# Nanobody variants against a phasin

The target is a phasin protein from the Rhizobium/Agrobacterium group.

Target sequence: MTEFQDIRIVELSEGESGAAEGPLTTMVLQLSADTPAAWSDAFNETWKGRASVMRRAATACGGTITSACMPYELQSQITEMNKIIAETNAFYRHSVEQAAARQDLELKHLKATLKYD

Starting nanobody, numbered sequentially rather than by an antibody scheme: EVQLVESGGGVVQPGRSLRLSCAASGFSFYIFGMHWVRQAPGKGLEWIGNIKLLDETSYNPSLKSLVTISRDDSTNTLYLQMNSLRAEDTAIYYCARSRFVSGIIDYWGKGTLVTVSS

All structures and outcomes here come from computation, not from experiment.

## The CDR loops on the target's helices

Trial 1 makes I31L+F100S in the starting nanobody, the first template. Predicted target engagement is greatly reduced. In the template, I31 of CDR1 rests against target D41, A42 and F91, while F100 of CDR3 covers target A42, E45 and F91. Leucine branches differently from isoleucine, and serine offers none of the ring's packing surface. Either could loosen this shared patch, but the variant has no reliable binding position to inspect.

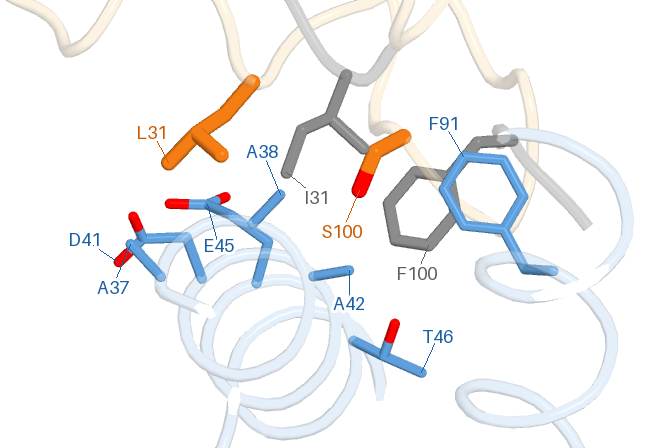
I31L+F100S near target D41, A42, E45 and F91, with old side chains gray, new ones orange and target residues blue. Only one of the repeated predictions is pictured each time, with dashes for its possible hydrogen bonds; the text counts only contacts that most of the models share.

Trial 2 is the G26W+L53I variant. The computed verdict is an equivalent binder, and the template stays. Binder G26 only grazes target K48, and the much larger tryptophan finds no lasting partner. In CDR2, isoleucine at 53 lies against target F91 as leucine does, which may explain the tolerance. Binder I31 trades target F91 for E45.

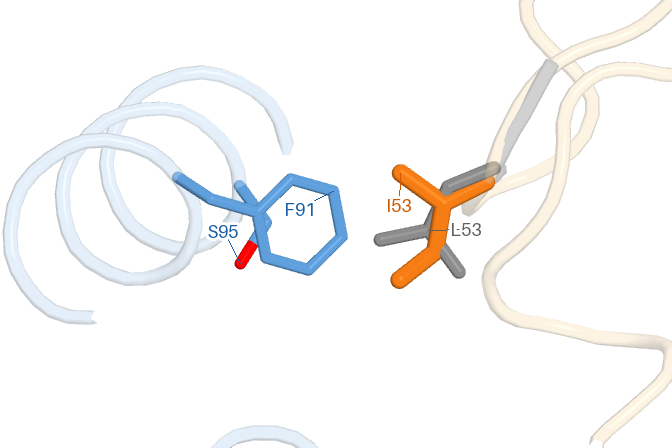
L53I beside target F91 and S95.

If the template is given F27T+Y30N, as in trial 3, it is expected to bind far worse. Binder F27 only brushes target E45, but Y30 lies against target A38 and D41 and hydrogen-bonds to D41. The variant cannot be placed with confidence. Asparagine may be too short to do the tyrosine's work, and losing F27 may alter the shape of CDR1.

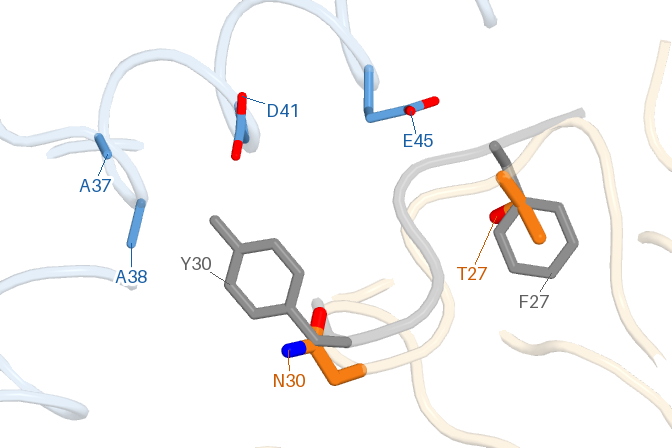
F27T+Y30N laid onto the template's pose, near target A37, A38, D41 and E45.

Trial 4 makes S28N+E56V. Predicted engagement improves, and this variant becomes the template. Binder S28 hydrogen-bonds to target E45 through both backbone and side chain, whereas N28 only skims target D41 and E45. Valine at 56 replaces a hydrogen bond to target Q98 with packing against Q98 and A99. Binder I31 shifts from target F91 to E45, and the L54 backbone loses its bond to target R102. With hydrogen bonds given up, the contacts do not readily explain the gain.

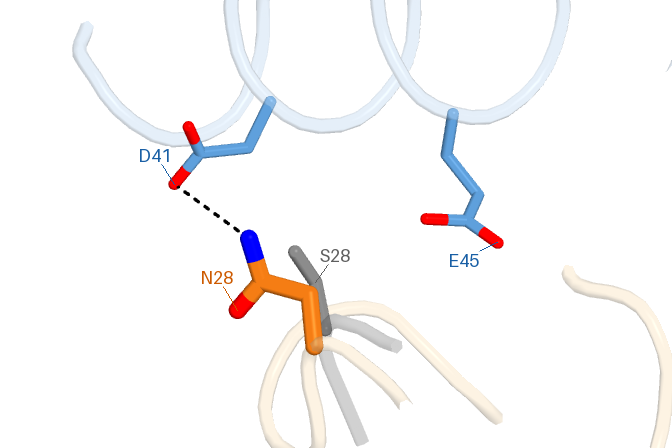
S28N beside target D41 and E45.

Trial 5 is the F32L+V101L variant. The predicted verdict is a severely impaired binder. In the template, F32 leans on target E45 and V101 just reaches target E87. The variant has no dependable pose. Both edits keep nonpolar character, so shape may be what matters: one removes a flat ring, and the other lengthens a compact side chain.

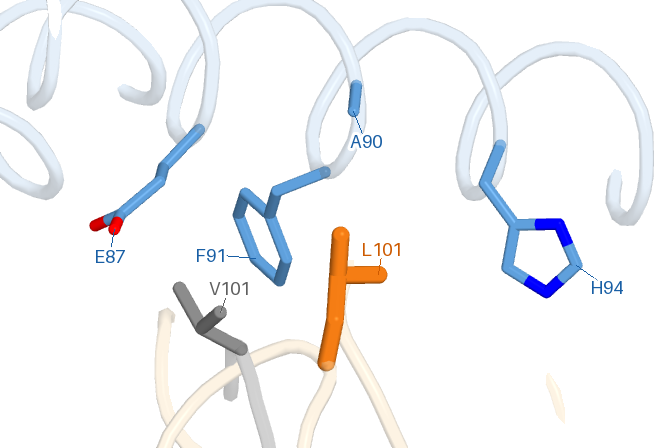
V101L near target E87, A90, F91 and H94.

Given N28T+I31M+V56T in trial 6, the nanobody is expected to bind far worse. Template N28 makes only glancing contact, but I31 sits against target D41, A42 and E45, and V56 against target Q98 and A99. No convincing complex emerges. Flexible methionine may fit less well than the β-branched isoleucine, in keeping with trial 1, though neither trial isolates position 31.

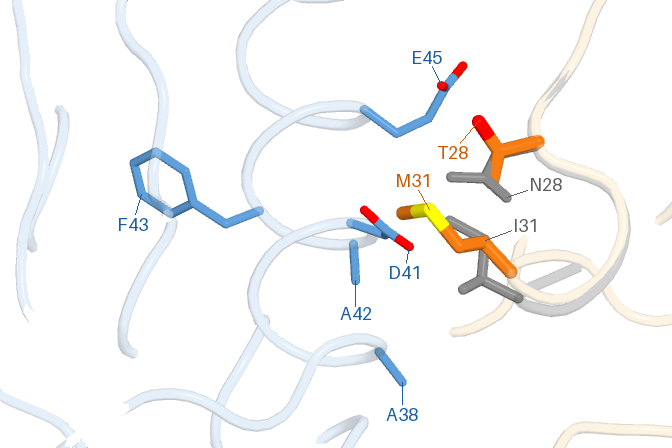
N28T+I31M laid onto the template's pose, near target A38, D41, A42 and E45.

## Around target H94, F91 and D41

Trial 7 makes V56E+R99N. Modelled engagement improves, and both edits pass into the template. Where valine lies against target Q98 and A99, glutamate keeps the Q98 packing and reaches target H94 with a hydrogen bond. Binder L54 gains contact with target S95 and recovers its backbone bond to R102. Neither arginine nor asparagine at 99 holds a steady contact here, so the gain plausibly lies in CDR2, although the edits are not tested separately.

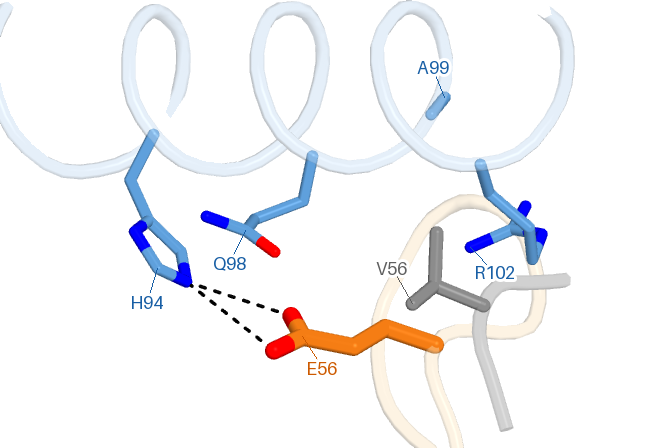
V56E among target H94, Q98, A99 and R102.

Trial 8 is the L53I+F100R variant. The computed verdict is a greatly weakened binder. Template L53 touches target A38, F91 and S95, and F100 touches target A42, E45 and F91. The variant's placement is uncertain. Since L53I is tolerated in trial 2, on an earlier template, suspicion falls on arginine. Despite the nearby target E45, a flexible charged chain may be a poor substitute for a ring against alanine and phenylalanine.

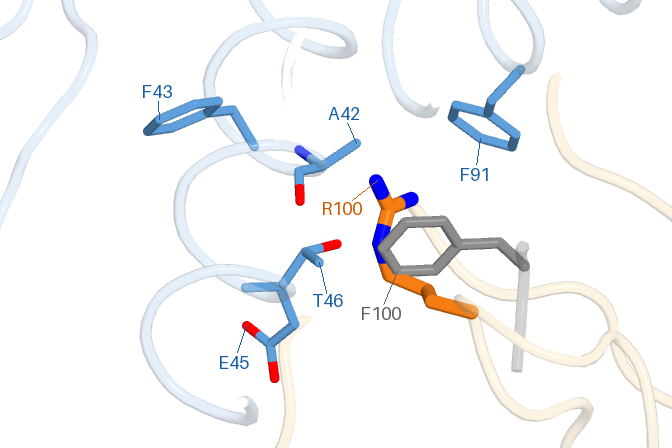
F100R laid onto the template's pose, near target A42, E45, T46 and F91.

With N28S+Y30K+E56T in trial 9, the nanobody is predicted to bind worse. Serine at 28 keeps asparagine's hydrogen bond to target D41 and adds a backbone bond to E45. Lysine at 30 still touches target A38, but lacks tyrosine's bonds to D41 and the A38 backbone. Threonine at 56 gives up target H94 and Q98 for faint contact with A99 and R102. Binder L54 also loses target S95 and R102, and V101 loses target E87. New packing by binder I31 and L53 apparently does not compensate.

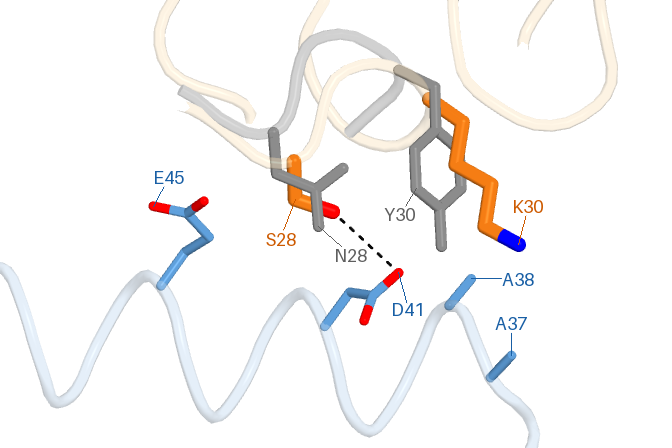
N28S+Y30K near target A37, A38, D41 and E45.

Trial 10 makes Y30F+F100V. Predicted engagement falls far below the template's, with no reliable pose. Phenylalanine at 30 keeps the ring but lacks the hydroxyl available for bonding to target D41 and the A38 backbone. Valine at 100 remains nonpolar, yet may not match a ring's fit over target A42, E45 and F91. Either loss could account for the result.

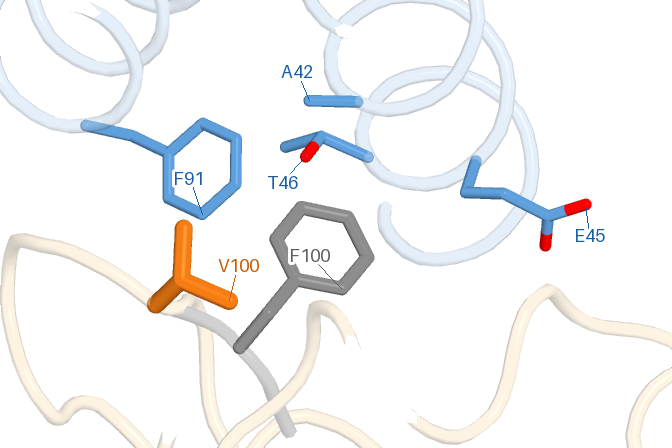
F100V near target A42, E45, T46 and F91.

## Target E45 and the stretch from E87 to R102

Trial 11 is the F32R+V101N variant. The modelled verdict is a much poorer binder. Template F32 and V101 rest against target E45 and E87, respectively, and the variant finds no trustworthy position. Polar partners might seem suitable for glutamates, but a glutamate also has a nonpolar stem, which may be the surface these binder residues use.

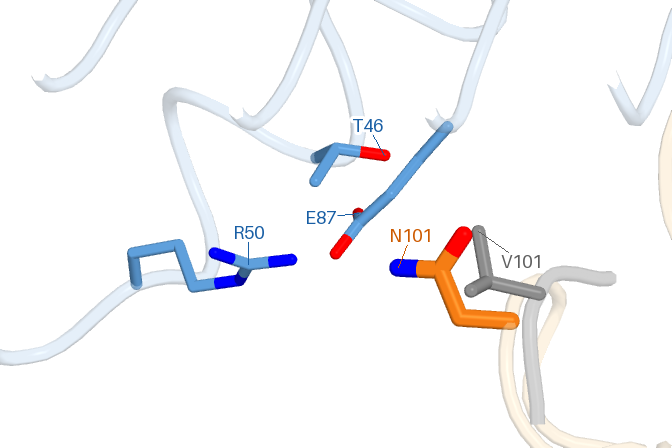
V101N laid onto the template's pose, near target T46, R50 and E87.

If the template receives F32N+L54F+V101H, as in trial 12, it is expected to bind far worse. The contacts with target E45 and E87 are again affected. So is binder L54, which nestles against target S95, V96 and A99 while its backbone bonds to R102. Phenylalanine may be too bulky there, but without a credible pose the edits cannot be told apart.

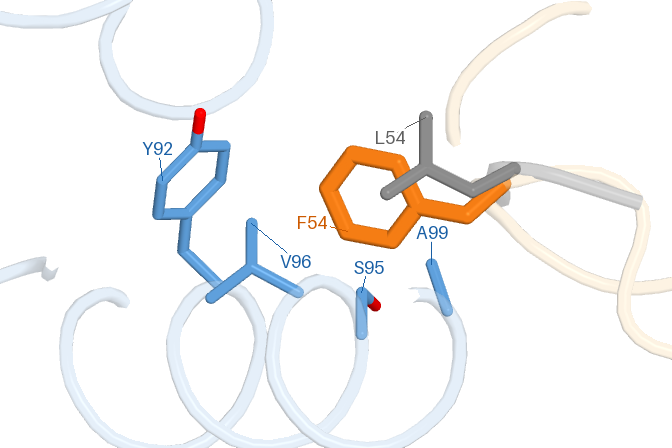
L54F laid onto the template's pose, near target Y92, S95, V96 and A99.

Trial 13 makes M34L+E56D. Computed engagement is reduced relative to the template. Binder position 34 has no stable target contact before or after. Aspartate at 56, one carbon shorter than glutamate, forms a salt bridge with target R102 instead of bonding to H94 and lying along Q98. Reach may matter more than charge here, although an indirect effect of M34L remains possible.

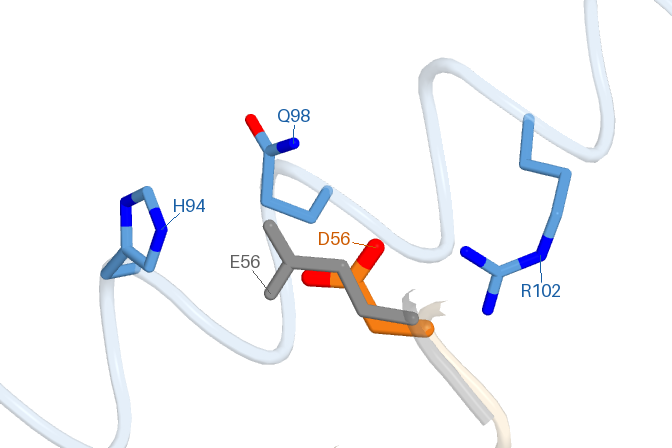
E56D with target H94, Q98 and R102.

## The surface around target F91 and its flanks

Trial 14 is the L53F+N99R+F100P variant. The predicted verdict is an improved binder, and it becomes the template. Phenylalanine at 53 keeps leucine's contacts with target A38, F91 and S95 and extends to Y92. Arginine at 99, unlike asparagine, forms a salt bridge with target E45 and a hydrogen bond to its backbone. Proline at 100 covers target A42, E45 and F91 as phenylalanine does.

Binder I31 also moves from target E45 to F91, V101 gains target F91, and E56 settles against target H94. Proline's rigid ring may preserve packing while shaping CDR3 so that R99 can engage, but no single edit can be credited.

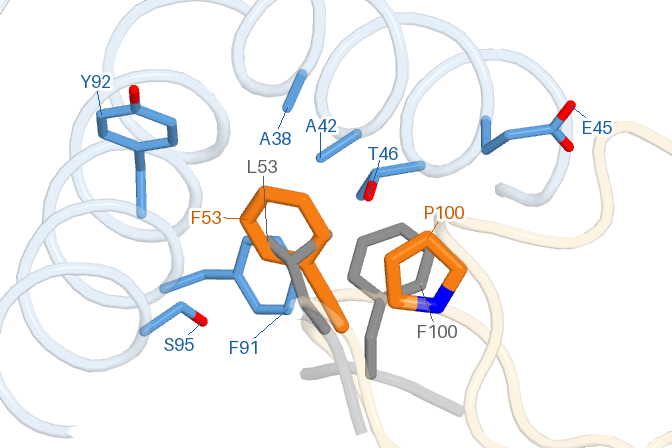
L53F+F100P among target A38, A42, E45, F91, Y92 and S95.

Given D55F+E56Q in trial 15, the nanobody is expected to bind about as well, and the template is kept. Binder position 55 only grazes target R102 with either side chain. Glutamine at 56 stays against target Q98 and moves its hydrogen bond from H94 to S95. This suggests that a polar side chain of glutamate's length can serve without the charge.

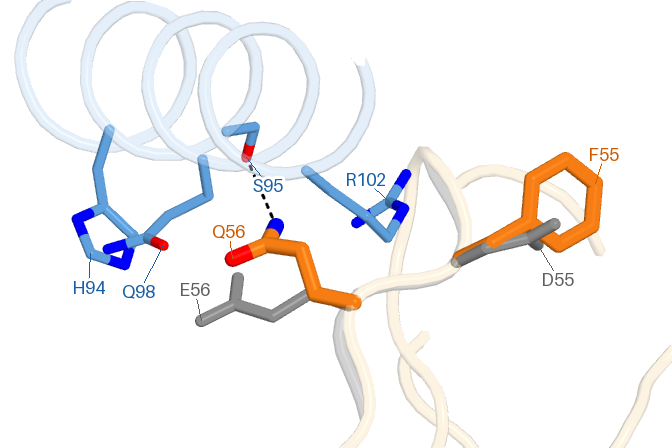
D55F+E56Q near target H94, S95, Q98 and R102.

Trial 16 makes Y30F+P100Q. Predicted engagement is sharply reduced, and no binding position is well supported. Binder position 30 loses the hydroxyl that bonds to target D41, while flexible, polar glutamine replaces the proline lying on target A42, E45 and F91. As in trial 10, Y30F comes with an edit at 100, so the hydroxyl's own worth stays unresolved.

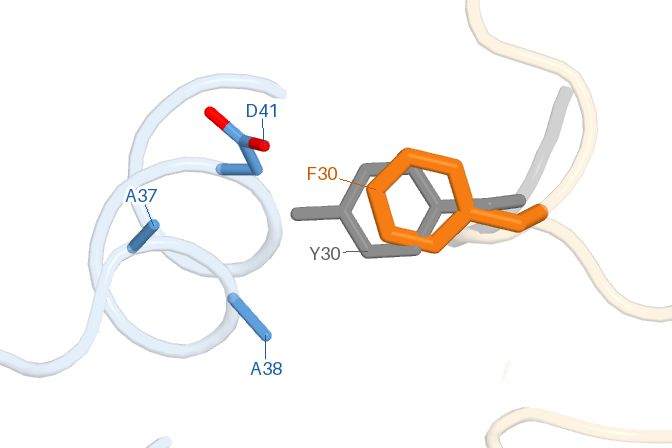
Y30F laid onto the template's pose, near target A37, A38 and D41.

Trial 17 is the F32L+D55E variant. The computed verdict is an impaired binder. Leucine at 32 still meets target E45, position 55 still only skims target R102, and binder E56 loses its packing against target Q98. These small changes explain little, though leucine may cover E45 less fully than a ring. The pose survives F32L here, hinting that V101L contributes in trial 5, albeit on a different template.

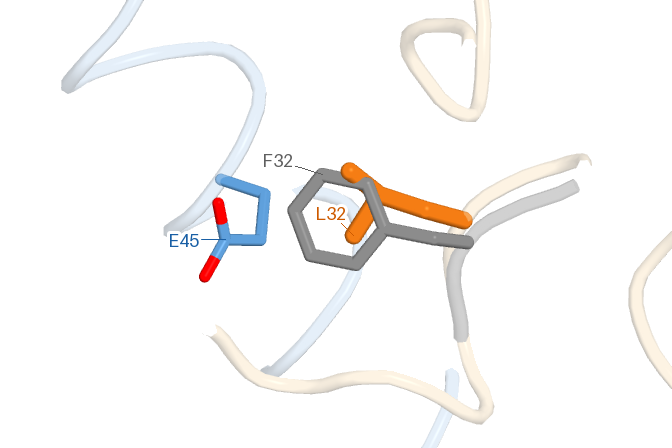
F32L beside target E45.

With F53G+L54F+E56Y in trial 18, the nanobody is predicted to bind far worse. Glycine at 53 forfeits the packing against target A38, F91, Y92 and S95. Phenylalanine at 54 keeps target S95 and A99 but loses V96 and the backbone bond to R102. Tyrosine at 56 keeps target Q98 but loses H94. The emptied position 53 is a plausible cause, though all three edits shed contacts.

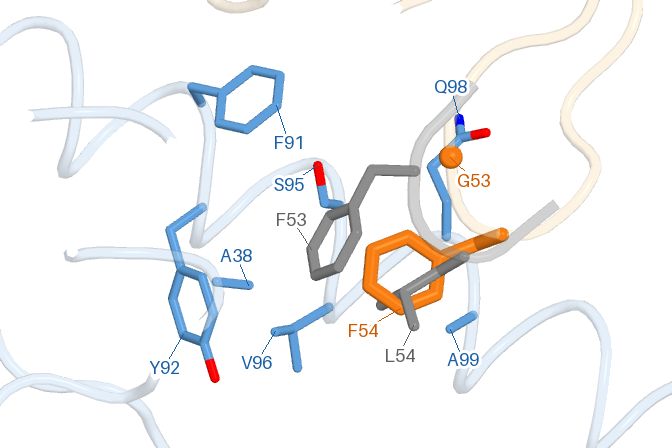
F53G+L54F near target A38, F91, Y92, S95, V96 and A99.

## The whole interface

The best design is the trial 14 variant, which differs from the start by S28N+L53F+F100P, positions 56 and 99 having returned to their starting residues. It is predicted to bind far better than the start, with a confidently modelled interface.

Final sequence: EVQLVESGGGVVQPGRSLRLSCAASGFNFYIFGMHWVRQAPGKGLEWIGNIKFLDETSYNPSLKSLVTISRDDSTNTLYLQMNSLRAEDTAIYYCARSRPVSGIIDYWGKGTLVTVSS

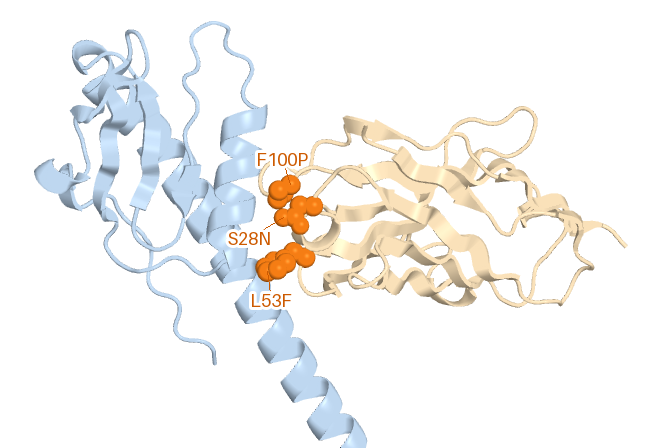
The whole final complex, with the target pale blue, the binder pale orange and side chains that differ from the start as orange spheres.

The predictions favor a nonpolar cluster around target F91, supplied by binder I31, F53, P100 and V101. Position 53 suits a large hydrophobic side chain, and position 100 a ring, either proline or phenylalanine. Alongside them, the favored designs keep F32 against target E45 and L54 against target S95, V96 and A99.

Around that cluster, the predictions favor polar side chains that reach their partners: binder N28 and Y30 to target D41, R99 to target E45, and glutamate or glutamine at 56 to target H94 or S95. Binder positions 26 and 55 contribute little contact and appear to tolerate bulk.

The predictions disfavor variants that replace binder Y30, I31, F32, L54 or V101, strip position 53 to glycine, shorten E56 to aspartate or threonine, or put serine, arginine, valine or glutamine at 100. Every trial combines edits, so these preferences for individual positions remain inferences.